Student: A phenylalanine sits on a helix of this target, with an isoleucine, a leucine and some positively charged residues nearby. The protein is a glycosyl transferase family 1 domain-containing protein from Pyrococcus furiosus, and the binder is a nanobody, numbered sequentially rather than by an antibody scheme.

The target sequence is: MSSEDIEGFKKKFNIRPDNFYLLGHSLTAVKMKAEGAKLLIRCLPSLPNNVYLLLSRNGRFIDALKQYAREIGVEDRVIFTGDLDNPHIATTVADIYTHITFGEGLPLALLEVMKIGKPIIASKIGGIPEAIRHPLEGILVENKAEDIIQRVEFLFQNPKIRRKMSVISRRAVEKRFSWRKTAFVLLKHFSKKPDK

The starting nanobody is: QVQLQESGGGLVQPGGSLRLSCAASGSIPIILLMGWYRQAPGKQREQVATIYIFGEIEYADSVKGRFTISRDNAKNTVYLQMNSLKPEDTAVYYCNALAFTDDDDVVDSWGQGTQVTVSS

In silico complex, binder last:
């Protein structure tokens, strides 16, 4: 991924250095992920004016999310990128990843963000607490707007902690989750069969 | 540097109570968590209770309903109220704090430990 690709993305979506970007879990074709994105949009009015939400990929709930953002007056603070040729560009540009969802097994998308090394706020559900160690590998949160707002504001105000979390998150994945180990854990988690 | 001062351990009969306290001192800009671990002879150190920066609390299953962690933010002090003590609670109890320092470091600090003995 070249610096030219990153600069092209920033120009296309008017990404400015004085703004703060949350990347949401943007698989909007899945209702439980779309409800998470809606909750993040609901948080925006209570966050600093320069906080923006990036939502990548298309999905059947995109139009509903746009309508909701309009209804609460924050449509201009939500960036819908559509499908990206390289989905890691949005992750690279974002200041933090906000993995807010109402349903999750073992989250492969979360592990990919950890490999890139971004600060994470993630819902305390399903397999997420098994993937990250609170709070330095990622901050766990209840699916309540007040709780999410508090954690986003904490990271917004503490850039040195964000940098440390990025390093620790990446080291954690390199140590605990290889591709082989990740596949094995997923097979055990989803199969619900006794070990042979 | 973060230094942890523990107190409140001792000898108690089964069913009894003890209250541990742990005060953090030094240069402590942000405390991310404080809590208690314990280690019985021949065993690995295990989490007992932790209170996180945003007020979340975790307990080991073996102590839920009997132990209560609380924090006084003004004093950078954490307390562990231990009720209905059992012989299997006998261990050295260690205070732990994870703090973010002004030097862009995260410091994982441990107390010296305090002995809790529950004798029949």
């Amino acid at each position: 991924m070249s610096s030219e690709d990153i600069e092209g993305f920033k120009k296309k979506f008017n990404i400015r250095p004085d703004n703060f970007y949350l990347l949401g879990h943007s698989l909007t074709a899945v209702k439980m992920k779309a409800e998470g994105a809606k909750l993040l949009i609901r948080c925006l009015p209570s966050l600093p004016n320069n906080v923006y939400l990036l939502l990548s990929r298309n999905g059947r709930f995109i139009d509903a999310l746009k309508q909701y953002a309009r209804e609460i007056g924050v449509e201009d603070r939500v960036i819908f990128t559509g499908d990206l040729d390289n989905p890691h560009i949005a992750t690279t540009v974002a200041d933090i990843y906000t993995h807010i969802t109402f349903g999750e097994g073992l989250p492969l998308a979360l592990l990919e963000v950890m490999k890139i090394g971004k600060p994470i706020i993630a819902s305390k559900i399903g397999g997420i607490p098994e993937a990250i160690r609170h709070p330095l590998e990622g901050i766990l949160v209840e699916n309540k707007a007040e709780d999410i707002i508090q954690r986003v504001e904490f990271l917004f105000q503490n850039p040195k902690i964000r940098r440390k979390m990025s390093v620790i998150s990446r080291r954690a994945v390199e140590k605990r989750f290889s591709w082989r180990k990740t596949a094995f854990v997923l097979l055990k988690h989803f199969s619900k069969k006794p070990d042979k | 540097q973060v230094q942890l001062q523990e107190s409140g351990g001792g000898l108690v009969q089964p069913g009894g109570s003890l209250r541990l306290s742990c005060a953090a001192s030094g240069s402590i800009p942000i405390i991310l968590l404080m809590g208690w671990y314990r280690q019985a002879p021949g065993k690995q150190r295990e989490q007992v209770a932790t209170i996180y920066i945003f007020g979340e609390i975790e307990y080991a299953d073996s102590v839920k309903g009997r132990f209560t962690i609380s924090r006084d933010n003004a004093k950078n002090t954490v307390y562990l109220q231990m009720n209905s003590l059992k012989p299997e609670d006998t261990a050295v109890y260690y205070c732990n704090a994870l703090a973010f320092t002004d030097d862009d470091d995260v410091v994982d600090s441990w107390g010296q430990g305090t002995q809790v003995t529950v004798s029949s």

How do they meet?

Tutor: The structures and binding effects here are all computed, and none has been tested experimentally. That phenylalanine is the target's Phe154, contacted by the binder's Ile30, Ile53 and Phe54. The target's His134, Pro135 and Leu136 form a loop against the binder's Tyr52, Leu32 and Leu98. The binder's CDR3 reaches the target's Lys160, Ile161 and Lys164, while its Glu56 forms a salt bridge with the target's Arg151.

Student: Does Leu32→Phe, in CDR1, disrupt association with the target?

Tutor: Yes, association is predicted to suffer. Leucine rests against the target's Leu136, but with phenylalanine no reliable binding arrangement emerges. The larger ring may be hard to accommodate in this version of the binder, so the starting design stays.

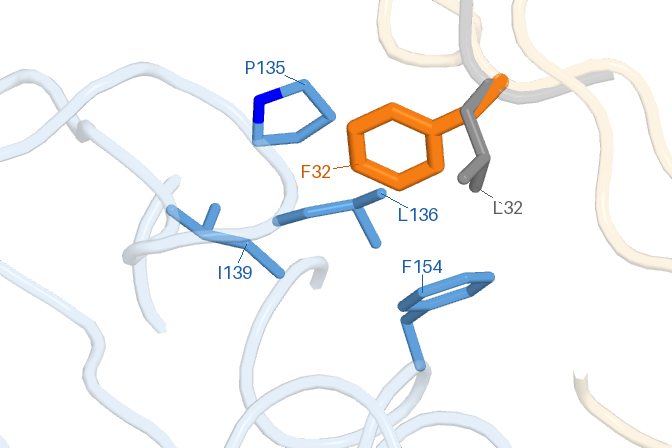
Leu32→Phe laid onto the earlier design's pose near the target's Pro135, Leu136, Ile139 and Phe154, with the old side chain gray, the new one orange and target residues blue. Throughout, dashed lines are the polar contacts of just the one model drawn; the description keeps to bonds found in a majority of the models.

Student: After Phe54→Ser, in CDR2, does the binder bind more or less avidly?

Tutor: Less avidly, the prediction suggests. The binder's ring lies against the target's Ile139, Gln150, Arg151 and Phe154. A small, polar serine probably cannot cover that surface, and the mutant has no dependable placement.

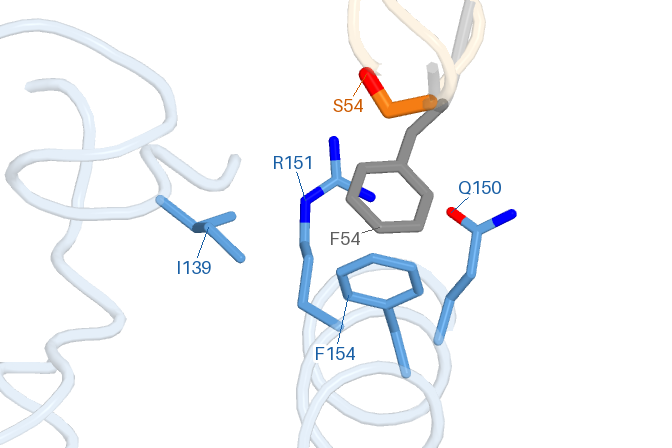
Phe54→Ser laid onto the earlier design's pose, with the target's Ile139, Gln150, Arg151 and Phe154.

Student: Is binding enhanced by combining Tyr52→Ser, Phe54→Ser, Leu98→Phe and Asp104→Ser?

Tutor: No, predicted binding is diminished, and the pose becomes uncertain. Besides Phe54, this replaces the side chains that meet the target's His134 and Pro135 (Tyr52), Leu136 (Leu98) and Lys160 (Asp104). Phe54→Ser is unfavorable by itself, so we cannot judge the others from this mutant.

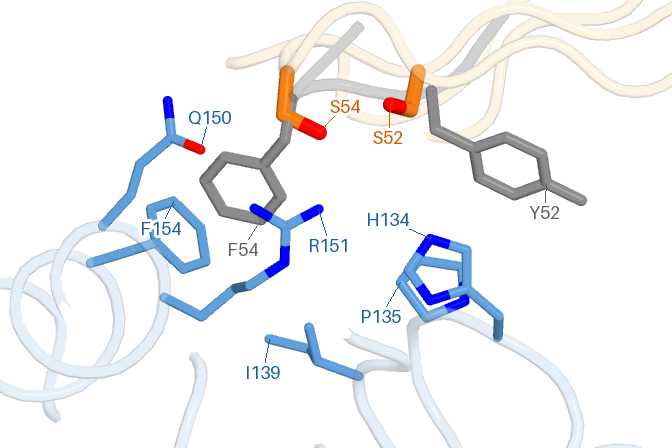
Phe54→Ser and Tyr52→Ser laid onto the earlier design's pose, with the target's His134, Pro135, Ile139, Gln150, Arg151 and Phe154.

Student: Does Pro29→Arg, in CDR1, disrupt association?

Tutor: No, it is predicted to promote association, and this becomes the best design so far. Proline makes no consistent contact, and arginine only grazes the target's Asn158 and Lys160, which hardly explains the gain. Removing proline's backbone constraint might let the loop settle differently.

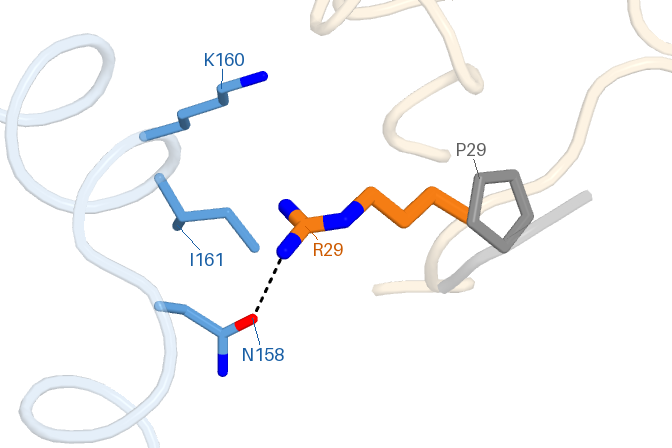
Pro29→Arg with the target's Asn158, Lys160 and Ile161.

Student: With Arg29→Met, Leu32→Tyr, Tyr52→Thr and Phe100→Asp together, is binding more or less avid?

Tutor: Much less avid, by prediction, with no trustworthy pose. In the best design so far, Leu32 contacts the target's Pro135 and Leu136, Tyr52 meets His134, and Phe100 lies against Leu136, Ile161 and Lys164. Putting a charged aspartate on that largely nonpolar patch could be costly, but no single substitution can be blamed.

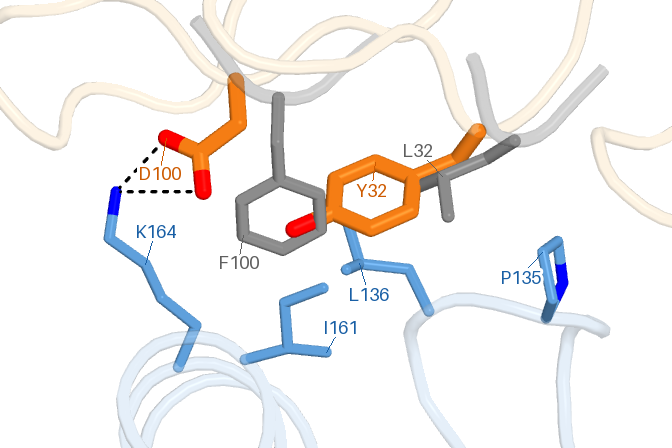
Leu32→Tyr and Phe100→Asp with the target's Pro135, Leu136, Ile161 and Lys164.

Student: Is binding enhanced by Phe100→Tyr alone, in CDR3?

Tutor: No, computed binding is greatly diminished. Tyrosine adds only a hydroxyl, yet the complex no longer has a convincing arrangement. Where phenylalanine meets the target's Leu136, Ile161 and Lys164, there may be neither room nor a hydrogen-bond partner for that group.

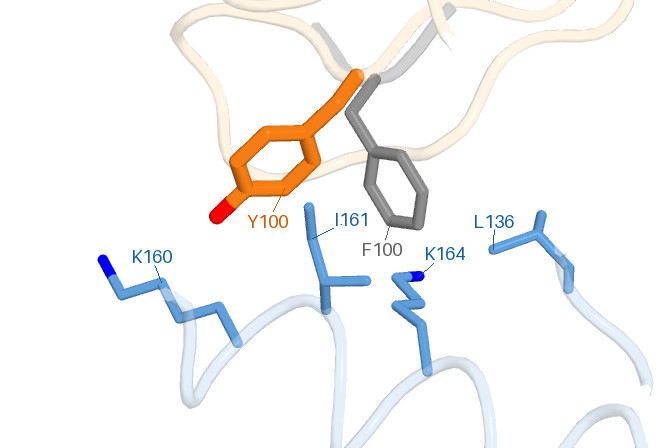
Phe100→Tyr with the target's Leu136, Lys160, Ile161 and Lys164.

Student: Does Leu98→Ile, also in CDR3, disrupt association?

Tutor: No, association is predicted to be about the same. Both side chains touch the target's Leu136, and they are alike in size and hydrophobicity, so the branching seems to matter little. The best design so far keeps leucine.

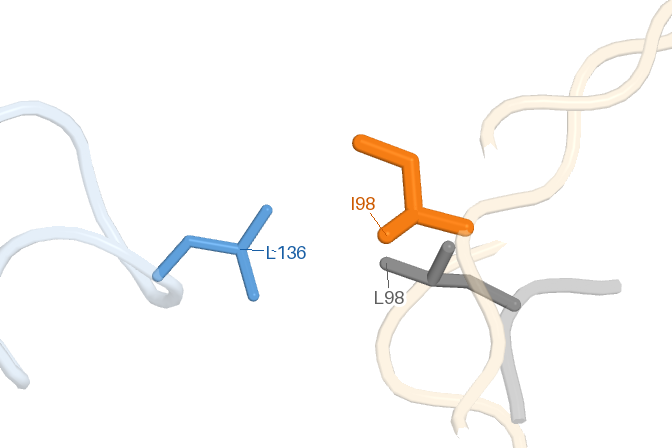
Leu98→Ile with the target's Leu136.

Student: After Ile53→Thr, in CDR2, is the target bound more or less avidly?

Tutor: Far less avidly, it seems from the prediction. Isoleucine leans on the target's Phe154, whereas the threonine mutant finds no reliable pose. Threonine is shorter and carries a hydroxyl close to the backbone, so it probably offers that ring too little hydrocarbon surface.

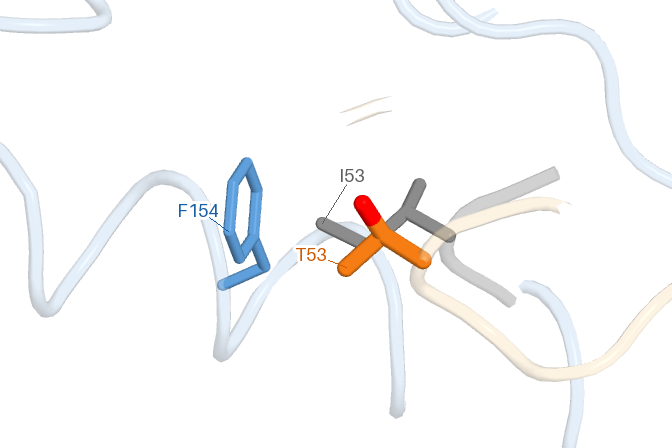
Ile53→Thr with the target's Phe154.

Student: Is binding enhanced by Phe100→Met?

Tutor: No, it is expected to fall sharply, and the binder's placement is again uncertain. Methionine is hydrophobic, but flexible and without a flat face. Taken with the tyrosine result, this suggests that the patch around the target's Leu136 and Ile161 needs phenylalanine's shape as well as its nonpolar character.

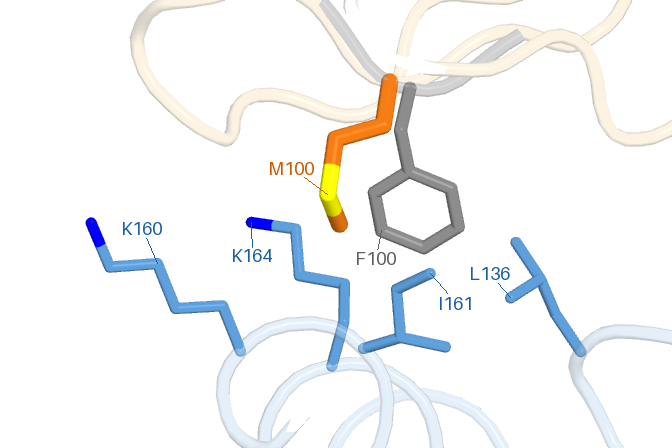
Phe100→Met with the target's Leu136, Lys160, Ile161 and Lys164.

Student: Does Phe54→Met disrupt association?

Tutor: Yes, the predicted disruption is large. No dependable arrangement replaces the ring's contacts with the target's Ile139, Gln150, Arg151 and Phe154. Since both serine and methionine fare poorly, a broad aromatic face is probably what suits this spot.

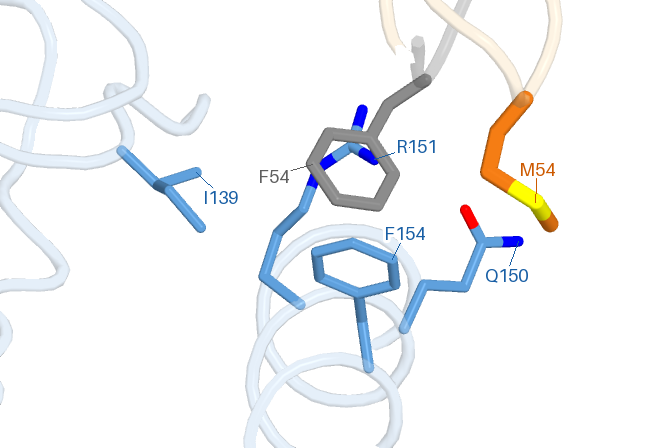
Phe54→Met with the target's Ile139, Gln150, Arg151 and Phe154.

Student: After Asp104→Gln, in CDR3, is binding more or less avid?

Tutor: Less avid in the prediction. Aspartate both touches the target's Lys160 and forms a salt bridge with it, while neutral glutamine keeps only the touch. The binder's Arg29 also ends up near that lysine, positive beside positive. Losing the compensating negative charge is a plausible cause.

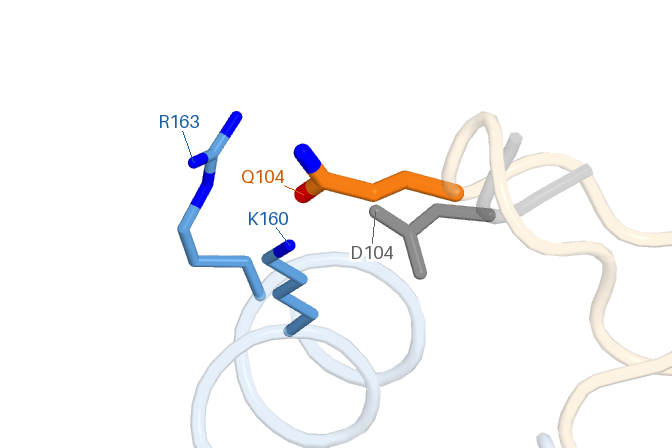
Asp104→Gln with the target's Lys160 and Arg163.

Student: Is binding enhanced by Ile53→Lys?

Tutor: No, predicted binding is essentially unaltered, so isoleucine stays. Lysine still lies against the target's Phe154, perhaps because its long hydrocarbon stem supplies what threonine lacks. Elsewhere, the binder's Leu98 gains contact with Pro135, while its Phe54 loses Ile139, Glu56 loses a hydrogen bond to His134, and Asp104 loses its salt bridge to Lys160. That bridge is apparently not essential in every setting.

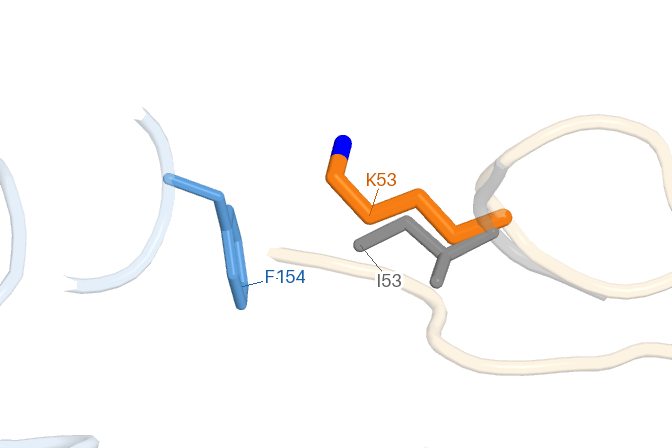
Ile53→Lys with the target's Phe154.

Student: Does Leu32→Phe disrupt association now that the binder carries Arg29?

Tutor: No, association is predicted to be strongly promoted, making this the best design so far. The ring keeps leucine's contacts with the target's Pro135 and Leu136 and extends to Ile161, plausibly joining these nonpolar surfaces. The binder's Asp104 gains a backbone hydrogen bond to Lys164, although Arg29 sits near the like-charged Lys160.

The same substitution is unfavorable in the starting design, and the only difference in sequence is at position 29. Perhaps the loop can position the ring well only without that proline.

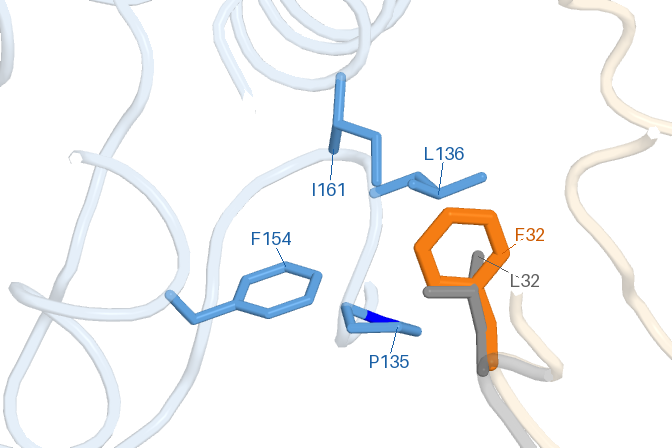
Leu32→Phe with the target's Pro135, Leu136, Phe154 and Ile161.

Student: After Tyr52→Lys, in CDR2, is binding more or less avid?

Tutor: Less avid, according to the prediction. Tyrosine rests on the target's His134 and Pro135, but lysine makes no lasting contact. The binder's Phe32 also loses Pro135 and its Glu56 loses the hydrogen bond to His134, though Leu98 now touches that histidine. The tyrosine ring may both cover this loop and support its neighbors.

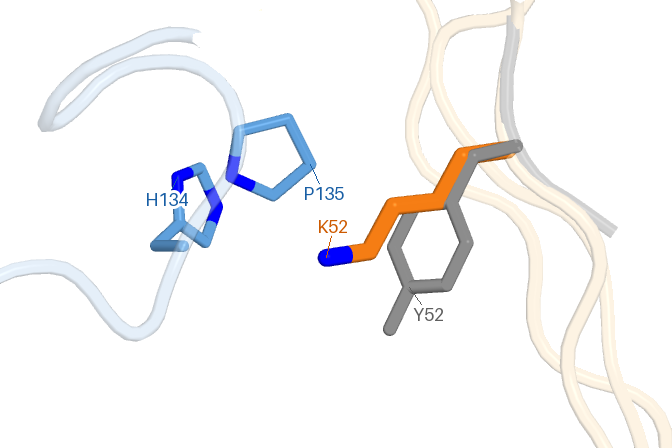
Tyr52→Lys with the target's His134 and Pro135.

Student: Is binding enhanced by Leu33→Asn, Leu98→Asn, Ala99→Val and Asp105→Leu together?

Tutor: Yes, predicted binding is enhanced, and these substitutions are kept. The contacts do not explain why, as none of the new side chains touches the target consistently. The binder gives up Leu98's contact with the target's Leu136, along with the faint contacts of Leu33 with Pro135 and Asp105 with Lys164. Its Val106 also leaves Leu136. A change in loop shape is possible, but no one substitution can take the credit.

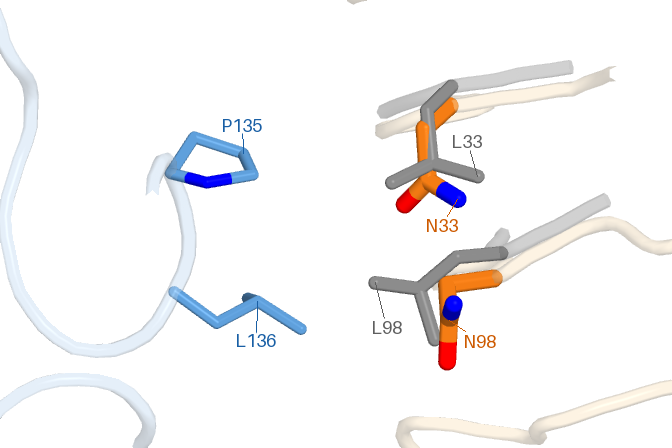
Leu98→Asn and Leu33→Asn with the target's Pro135 and Leu136.

Student: Which design is best overall?

Tutor: That one, carrying Pro29→Arg, Leu32→Phe, Leu33→Asn, Leu98→Asn, Ala99→Val and Asp105→Leu. It is predicted to bind far better than the starting nanobody, with a confidently modeled interface.

Its sequence is: QVQLQESGGGLVQPGGSLRLSCAASGSIRIIFNMGWYRQAPGKQREQVATIYIFGEIEYADSVKGRFTISRDNAKNTVYLQMNSLKPEDTAVYYCNANVFTDDDLVVDSWGQGTQVTVSS

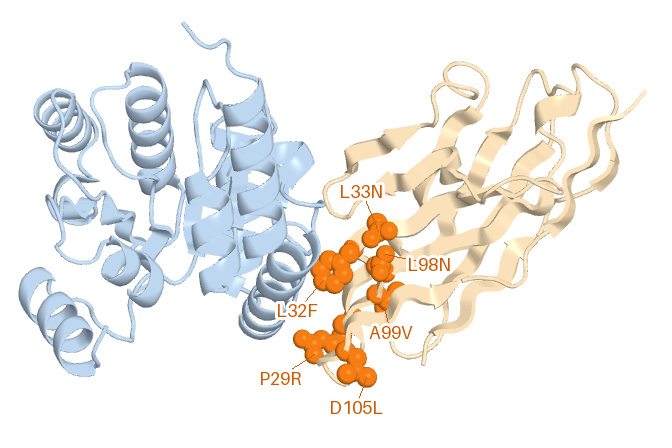
The whole final complex, with the target pale blue, the binder pale orange and side chains that differ from the start as orange spheres.

Student: So what does this target want from a binder?

Tutor: The predictions favor aromatic rings on its nonpolar patches: the binder's Phe54 against the target's Ile139 and Phe154, Phe100 against Lys160 and Ile161, and Tyr52 against His134 and Pro135. Phe32 is favored across the target's Pro135, Leu136 and Ile161 when position 29 is arginine rather than proline. Binder position 53 seems to need enough hydrocarbon to meet the target's Phe154, which Ile30 also contacts.

Acidic side chains complement the target's positive charges, with Asp104 facing Lys160 and Glu56 facing Arg151, though Glu56 is never varied. Binder position 98 need not touch the target. The predictions argue against serine or methionine at 54, tyrosine or methionine at 100, threonine at 53, lysine at 52 and glutamine at 104.